The target is a putative pre-16S rRNA nuclease from the Microgenomates group.

Target sequence: MKYLGIDFGLRRVGLATSDGELASPLKIIEGKNLKELIKKVLEESMGFDRIVVGMPEGKTGKMVNGFINNLKKHGLEVVEADETLSSREAQSIAVISGVSRKKRKFNDDKAAAIILQNYLDTL

Starting nanobody, numbered sequentially rather than by an antibody scheme: EVKLVESGGGLVQPGGSLRLSCAASGSTIEDIEMGWYRQTPGKQRDLVADIDVEGDTKYGDSVKGRFTISRDNTKNTVYLQMNSLKPEDTAVYYCYGFDFDGDEYWGQGTQVTVSS

Predicted complex (target, then binder):
């Protein structure tokens, strides 16, 4: 079973992949606007059996719900992962190691891998 | 359904300024990414400015530093402040919205003409 992990953001989306055991960072997707970003994510989601999306709380959680509904409308099997510290953990690790603000942008795929790994560990 | 109505277009001399407004109705824009596109005859619509639900902005390369997009969710309105206008800015300007469910919303457009 092929899994895709998603760390959704307004300007950037982190992706990770797994065969069911170990999650690995895949890529970071950017778009000029939300429409392009979602289109690119949909294209990358094809060929995966299950999509795991990280669910933050608050207003961002409402926006992620809309995104999940959009994926489901396209026939994708989507599972919501509980709110995690995955992005915070990735950013904290980057800050501790002295990574610049620009390099922290490149941790979205690592955050997606943490989200996906946490989900896989519950199975 | 969200309906978008632009206003503030018109004729202006090079170097002048205009402020476009986009009034939304039918739903709040609080959770909608908003923006402005422009189109000249025979060409595709080009991104002018985009503002997300958290207020972060993006601009087309040709307008950076001259145009400013803003949103006022309490008035359900988006603005485009256009300064240092050039003849190349002559176009129909469209207000645009996109929600997370994948729905698009377009205004009918307002003409901006920059000419001596």
């Amino acid at each position: 079973m092929k899994y895709l992990g998603i760390d959704f953001g307004l300007r950037r989306v982190g992706l990770a992949t797994s065969d069911g055991e170990l999650a690995s960072p895949l890529k970071i997707i950017e778009g000029k606007n939300l429409k392009e970003l979602i289109k690119k994510v949909l294209e990358e989601s094809m060929g995966f059996d299950r999509i795991v999306v990280g669910m933050p709380e608050g207003k961002t959680g409402k926006m992620v719900n809309g995104f999940i509904n959009n994926l489901k409308k396209h026939g994708l099997e989507v599972v919501e992962a509980d709110e995690t510290l995955s992005s915070r953990e990735a950013q904290s690790i980057a800050v501790i190691s002295g990574v610049s603000r620009k390099k922290r942008k490149f941790n979205d795929d690592k955050a997606a891998a943490i989200i996906l790994q946490n989900y896989l560990d519950t199975l | 359904e969200v309906k978008l109505v632009e206003s503030g277009g018109g004729l202006v001399q090079p170097g002048g300024s205009l402020r476009l407004s986009c009034a939304a109705s039918g739903s709040t824009i609080e959770d909608i990414e908003m923006g402005w596109y422009r189109q000249t005859p025979g060409k595709q619509r080009d991104l002018v400015a985009d503002i997300d639900v958290e207020g972060d902005t993006k601009y087309g390369d040709s307008v950076k530093g001259r145009f400013t997009i803003s949103r006022d969710n309490t008035k359900n309105t988006v603005y485009l402040q256009m300064n240092s206008l050039k003849p190349e800015d002559t176009a129909v300007y469209y207000c645009y919205g996109f929600d997370f469910d994948g729905d698009e919303y377009w205004g009918q457009g307002t003409q901006v003409t920059v000419s001596s």

All structures and all gains or losses in binding are computed predictions, untested by experiment.

What happens when p.Asp52Leu puts a hydrophobic side chain in the nanobody's CDR2?

Result: Predicted affinity decreases. Asp52 lies against target Leu10 and forms a salt bridge with target Arg11, whereas the mutant cannot be placed reliably. Leucine is similar in size but uncharged, so the missing salt bridge is a likely cause.

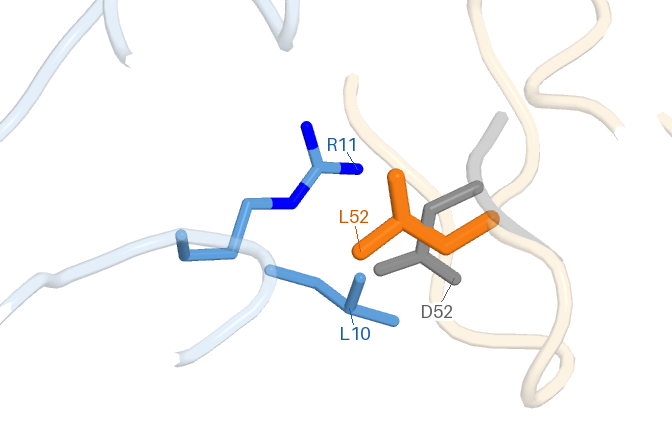
p.Asp52Leu near target Leu10 and Arg11, with the old side chain gray, the new one orange and target residues blue. Here and below, any dashes link polar atoms that lie close in one sampled model; a bond that most other predictions lack is treated as absent in the text.

How does the starting design respond to p.Asp52Glu, p.Phe100Tyr and p.Asp101Tyr together?

Result: It is predicted to bind far worse, and no dependable pose emerges. Phe100 in CDR3 occupies a hydrophobic patch that includes target Phe8, Leu10, Leu34 and Met63, where a hydroxyl may be unwelcome. Disturbing Asp52's salt bridge or Asp101's backbone hydrogen bond to target Lys73 could also matter.

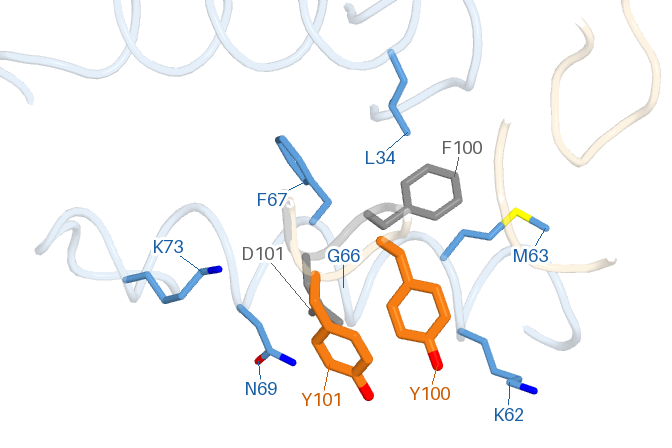
p.Phe100Tyr and p.Asp101Tyr overlaid on the earlier pose, near target Leu34, Met63 and Lys73.

What about p.Glu54Arg in CDR2 with p.Phe98Leu and p.Phe100Asn in CDR3?

Result: Predicted affinity decreases sharply. Originally, Glu54 touches target Leu10 and Phe98 rests on target Leu34 and Lys35. The mutant's placement is uncertain, but removing both aromatic rings plausibly costs much of the hydrophobic packing.

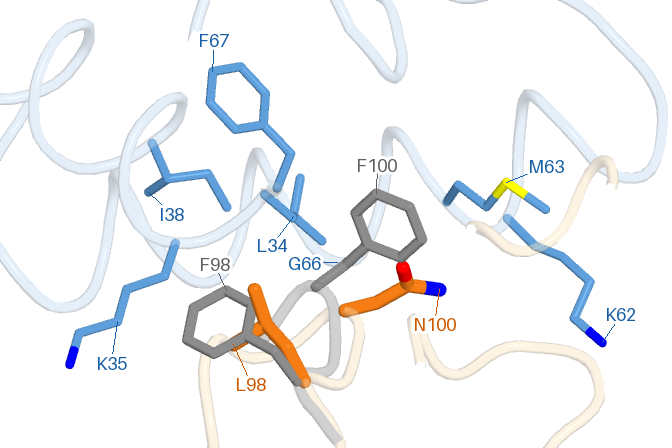
p.Phe100Asn and p.Phe98Leu overlaid on the earlier pose, near target Leu34, Lys35 and Met63.

Does p.Lys58Arg, exchanging one positive CDR2 residue for another, make a difference?

Result: The nanobody is predicted to bind better. Lys58 hydrogen-bonds to the backbone of target Gly31 but sits near the like charge of target Arg11. Arg58 keeps the packing against target Lys32 and bonds to that residue's backbone instead. Reduced repulsion may outweigh the loss of binder Asp50's salt bridge to Arg11. This becomes the parent sequence, on which the next step builds.

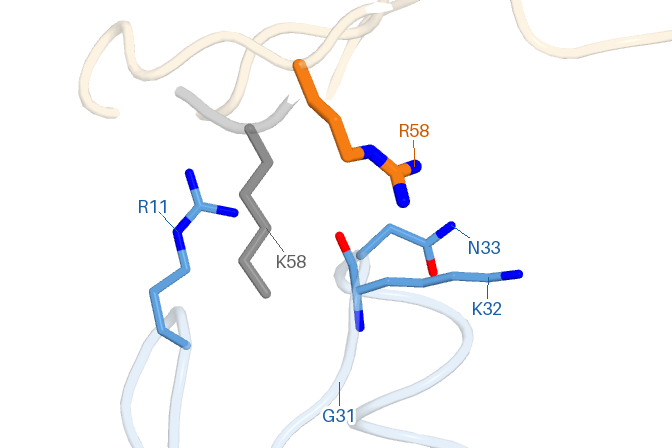
p.Lys58Arg beside target Arg11, Gly31 and Lys32.

What follows from combining p.Arg58Tyr with p.Asp101Gln and p.Gly102His in CDR3?

Result: Predicted affinity increases. Tyr58 lies against target Lys32, and Gln101 gives up the bond to target Lys73. Where Gly102 only grazes target Asn70, His102 meets target Ile38, Gly66 and Phe67 and hydrogen-bonds to the backbone of Met63 and Phe67. The pose shifts, bringing binder Leu47 onto target Lys32 and Asn33 and taking Phe100 off target Phe8 and Leu10. The new rings may fill the interface better, though this step cannot apportion credit. All three mutations enter the parent sequence.

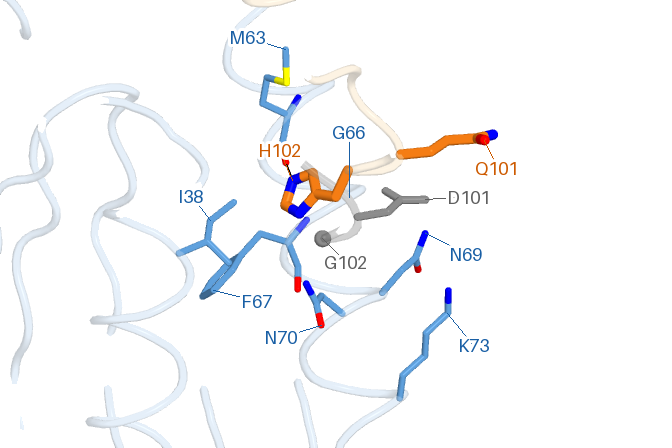
p.Gly102His and p.Asp101Gln among target Ile38, Met63, Phe67 and Lys73.

How do two glutamines fare, p.Glu33Gln in CDR1 and p.Phe98Gln in CDR3?

Result: The pair is predicted to bind much worse, with no trustworthy pose. In the parent sequence, Glu33 hydrogen-bonds to the backbone of target Leu34, and Phe98 covers target Leu34, Lys35 and Ile38. A neutral amide could weaken that bond, and is a poor substitute for a hydrophobic ring.

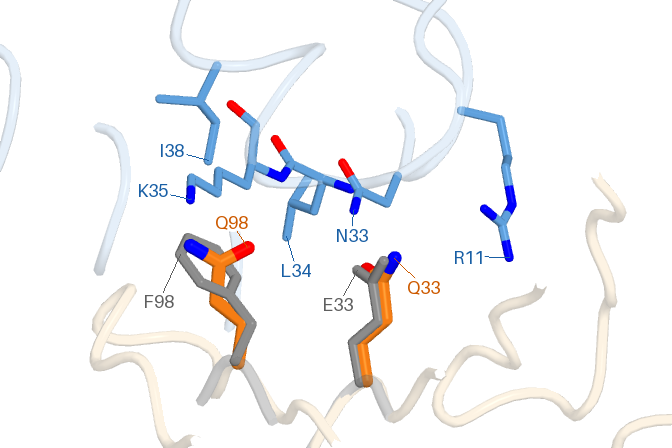
p.Glu33Gln and p.Phe98Gln overlaid on the earlier pose, near target Asn33, Leu34 and Lys35.

What if p.Asp52Glu and p.Asp56Glu lengthen two acids while p.Phe98Ser removes a ring?

Result: There is a large decrease in predicted affinity. Asp52 and the backbone of Asp56 both hold target Arg11 in the parent sequence, while the mutant has no settled pose. Longer acids may misalign, or serine may leave a gap beside target Leu34.

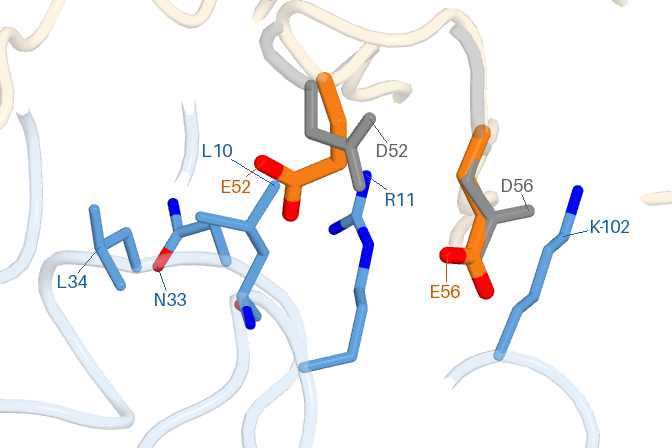
p.Asp52Glu and p.Asp56Glu overlaid on the earlier pose, near target Leu10 and Arg11.

What does returning to arginine with p.Tyr58Arg do now?

Result: The design is predicted to bind far worse. Tyr58's contact with target Lys32 gives way to an uncertain pose. Although arginine outperforms lysine in the starting design, the shifted interface seems to prefer a neutral ring against this positively charged target residue.

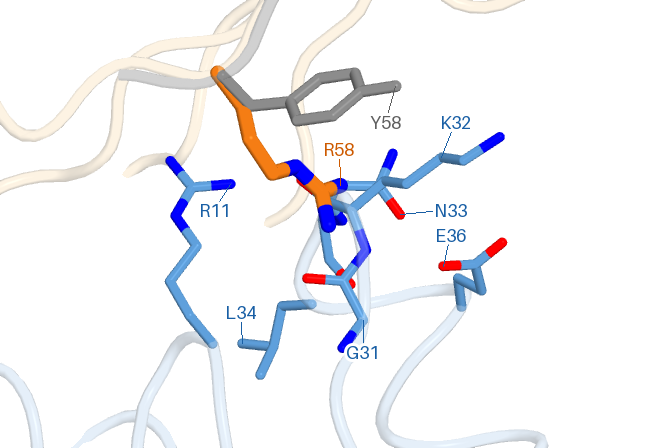
p.Tyr58Arg overlaid on the earlier pose, near target Arg11 and Lys32.

How does the added bulk of p.Val53Leu, p.Asp56Trp and p.Phe98Trp play out?

Result: Predicted affinity decreases greatly, and the mutant cannot be positioned with confidence. Val53 already touches target Lys59 and Met63, Asp56 meets target Arg11, and Phe98 fits against target Leu34, so crowding is possible at any of these sites.

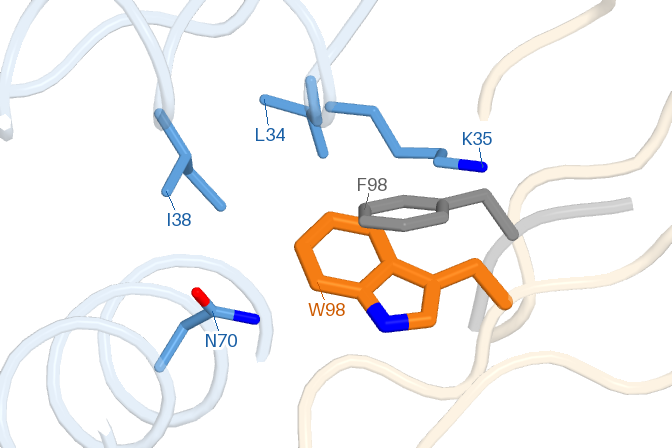
p.Phe98Trp beside target Leu34, Lys35 and Ile38.

What is the effect of p.Asp52Glu, p.Tyr96Lys and p.Glu104Asp?

Result: This combination is predicted to bind much worse and lacks a reliable pose. Binder Tyr96 and Glu104 both contact target Lys35, the latter through a salt bridge. Lys96 could repel it, a shorter acid might not reach it, and Glu52 may fit target Arg11 poorly.

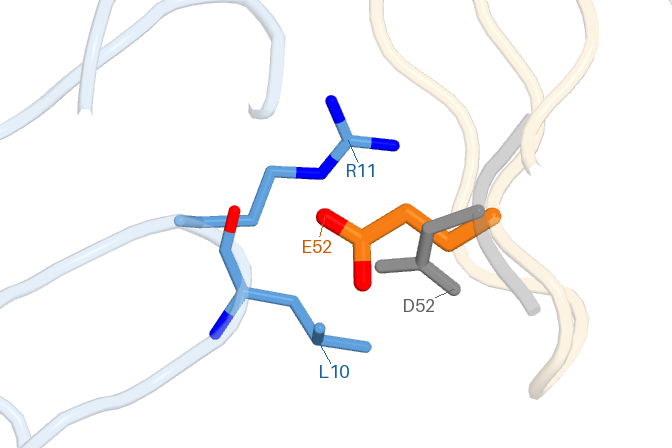
p.Asp52Glu overlaid on the earlier pose, near target Leu10 and Arg11.

What happens with p.Glu33Ile alone?

Result: Predicted affinity decreases steeply. Glu33 contacts target Asn33 and Leu34, whereas Ile33 meets target Leu10 and Met63 in a shifted pose that also separates binder Leu47 from target Lys32 and Asn33. Isoleucine's side chain cannot hydrogen-bond to the Leu34 backbone, and new packing by Ile33 and Phe100 apparently does not compensate.

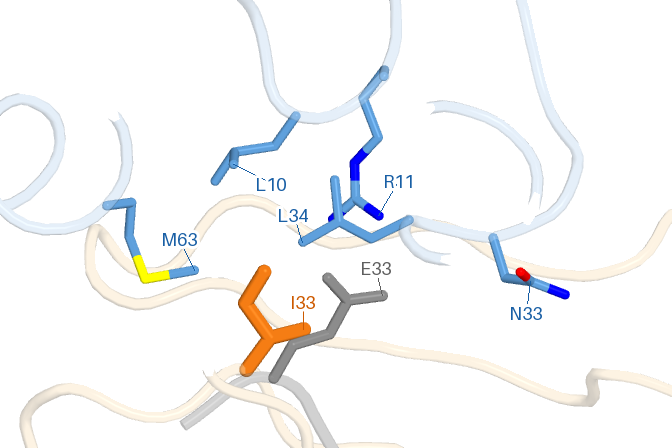
p.Glu33Ile among target Leu10, Asn33, Leu34 and Met63.

How does a charge reversal, p.Asp52Arg, fare alongside p.Tyr96Phe?

Result: The mutant is predicted to bind worse. Arg52 trades the salt bridge with target Arg11 for a hydrogen bond to the backbone of target Leu10, while Phe96 still touches target Lys35. As the pose moves, binder Asp56 pairs with Arg11, but binder Glu30, Asp31 and Asp50 lose salt bridges, suggesting poorer charge matching overall.

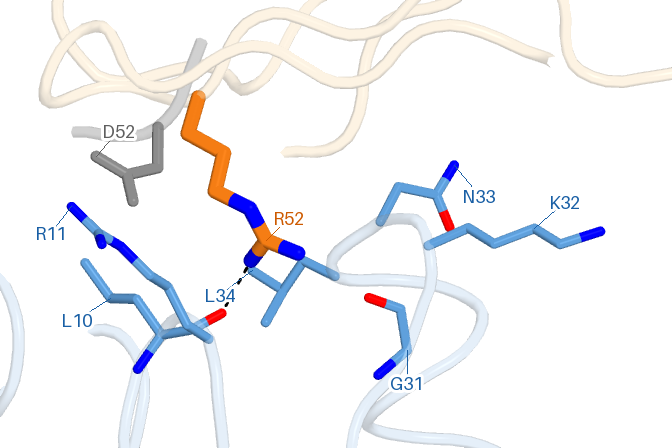
p.Asp52Arg beside target Leu10 and Arg11.

Where do p.Glu33Ile, p.Asp56Leu and p.His102Thr lead together?

Result: Predicted affinity decreases substantially, with no clear pose. The replaced residues hydrogen-bond to target Leu34, to Arg11, and to Met63 and Phe67, respectively. Since p.Glu33Ile is very costly alone, this step says little about the other two.

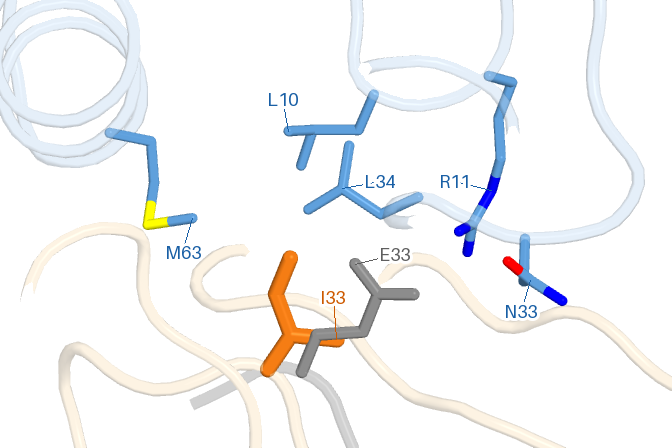
p.Glu33Ile near target Leu10, Asn33 and Leu34.

Does adding just a hydroxyl through p.Phe98Tyr matter?

Result: The nanobody is predicted to bind worse. Tyr98 retains contact with target Leu34 and Lys35 but loses target Ile38. A polar tip probably suits this hydrophobic spot less well than a plain ring.

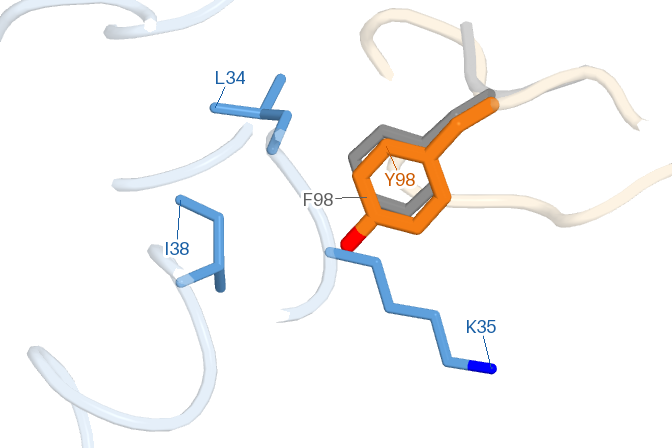
p.Phe98Tyr beside target Leu34, Lys35 and Ile38.

What if p.Tyr58Lys restores the starting residue?

Result: Predicted affinity decreases markedly. The ring against target Lys32 is gone and no convincing pose remains. As with arginine, lost packing and added positive charge are both plausible causes.

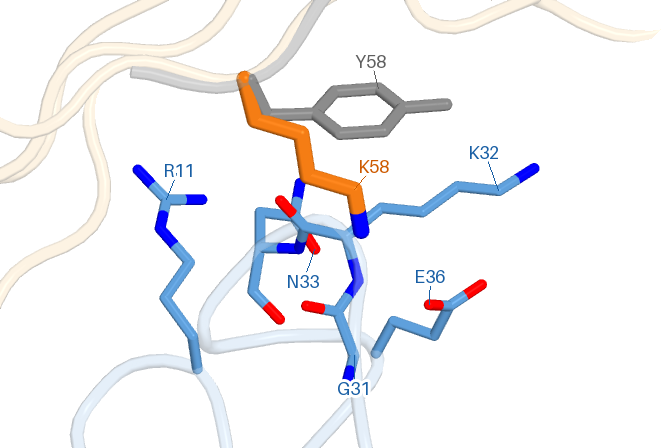
p.Tyr58Lys overlaid on the earlier pose, near target Arg11 and Lys32.

How does the parent sequence take p.Tyr58Ile, p.Tyr96Trp and p.Asp99Tyr?

Result: It is predicted to bind far worse. Position 58 moves from target Lys32 to Arg11, and position 96 from target Lys35 to Asn33. Asp99 only brushes target Met63, and Tyr99 finds no lasting partner. Binder Leu47 and Asp50 also lose target Asn33. Removing Tyr58 is a reasonable suspect, but is not isolated here.

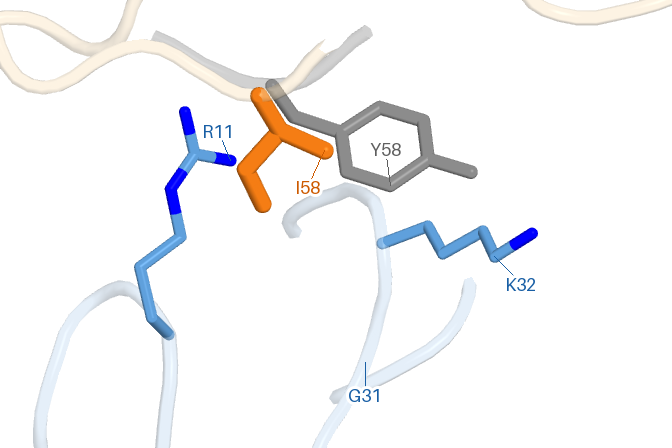
p.Tyr58Ile beside target Arg11, Gly31 and Lys32.

What does p.His102Val do by itself?

Result: Predicted affinity decreases. Val102 touches target Asn70 in place of histidine's contacts with target Ile38, Gly66 and Phe67. Valine's shorter reach and inability to make side-chain hydrogen bonds to the target backbone probably explain the difference.

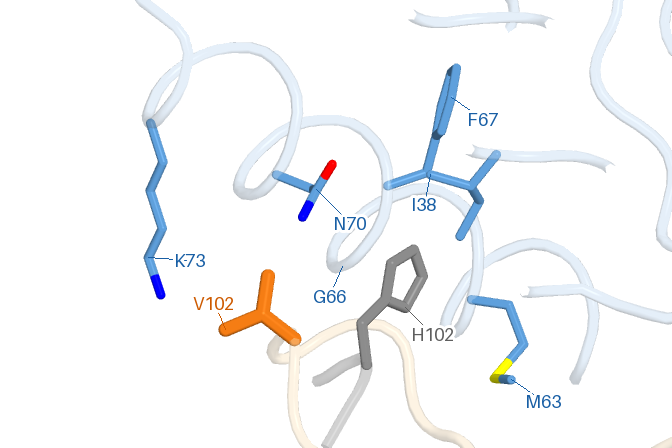
p.His102Val among target Ile38, Met63, Phe67 and Asn70.

What comes of the small polar residues in p.Asp56Thr and p.Tyr58Asn?

Result: The design is predicted to bind much worse, and its placement is unresolved. Threonine could in principle keep Asp56's backbone bond to target Arg11, but asparagine offers target Lys32 far less surface than tyrosine. Either mutation may contribute.

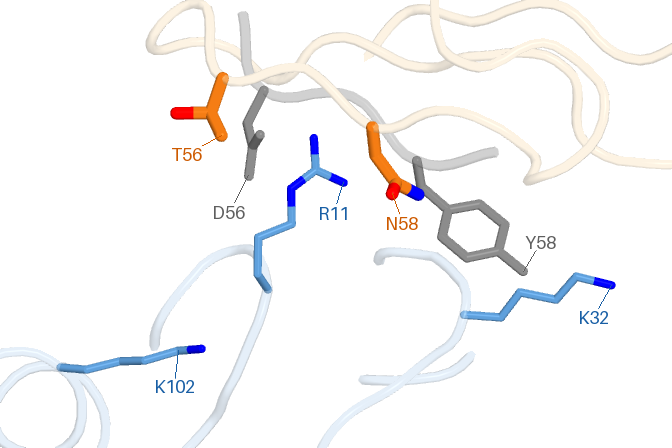
p.Tyr58Asn and p.Asp56Thr near target Arg11, Lys32 and Lys102.

What happens when p.Tyr96Trp is paired with p.Gln101Glu?

Result: Predicted affinity increases, and both mutations are kept. Trp96 lies against target Asn33 rather than Lys35, while position 101 has no stable contact before or after. Binder Phe100 leaves target Lys62 and gains Leu34, Ile38 and Gly66, as binder Phe98 and His102 release Ile38. This repacking may help, as may extra negative charge near a lysine-rich surface, but the two mutations cannot be separated.

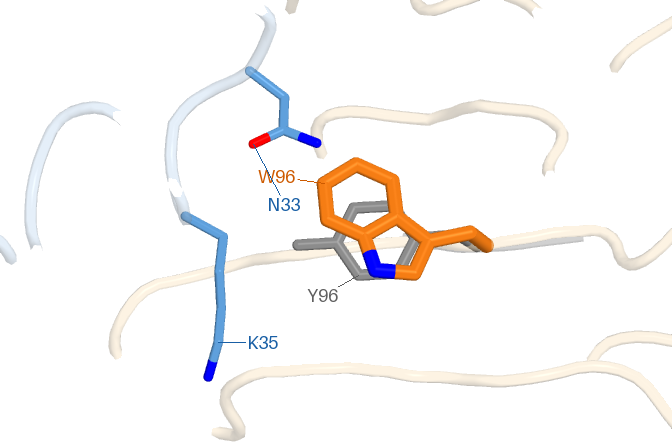
p.Tyr96Trp beside target Asn33 and Lys35.

The best design carries p.Lys58Tyr, p.Tyr96Trp, p.Asp101Glu and p.Gly102His, and is predicted to bind far better than the start: EVKLVESGGGLVQPGGSLRLSCAASGSTIEDIEMGWYRQTPGKQRDLVADIDVEGDTYYGDSVKGRFTISRDNTKNTVYLQMNSLKPEDTAVYYCWGFDFEHDEYWGQGTQVTVSS

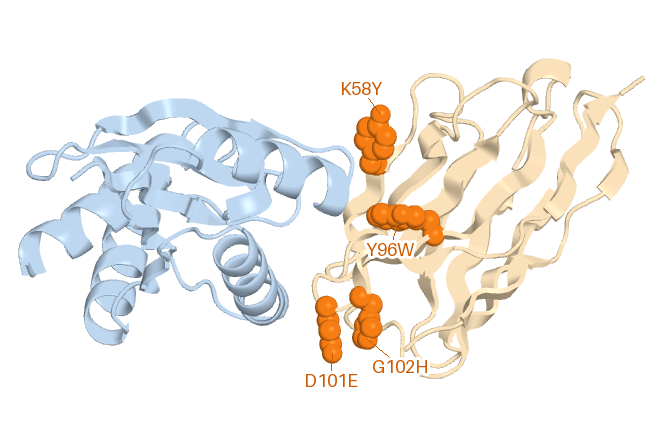
The final complex, with the target pale blue, the binder pale orange and side chains that differ from the start as orange spheres.

The predictions favor a binder that covers the target's hydrophobic patch with aromatic rings and meets the surrounding positive charges with acids. Binder Phe98 and Phe100 cover the area around target Leu34, Ile38, Met63 and Phe67. Binder Asp50 and Asp52 pair with target Arg11, Glu30 and Asp31 with target Lys59, and Asp103 and Glu104 with target Lys35.

They also favor Glu33 for its bond to the target backbone, Tyr58 against target Lys32, and Trp96 against target Asn33 when accompanied by Glu101. Histidine is preferred to valine at binder position 102, although it is not among the final design's main contacts. The changes to avoid in the binder are removing the charge at 52, putting a hydrophobic residue at 33, exchanging Tyr58 for a positive or smaller side chain, and replacing Phe98, even with tyrosine. Keeping Phe100 also looks prudent, though its replacements appear only alongside other mutations.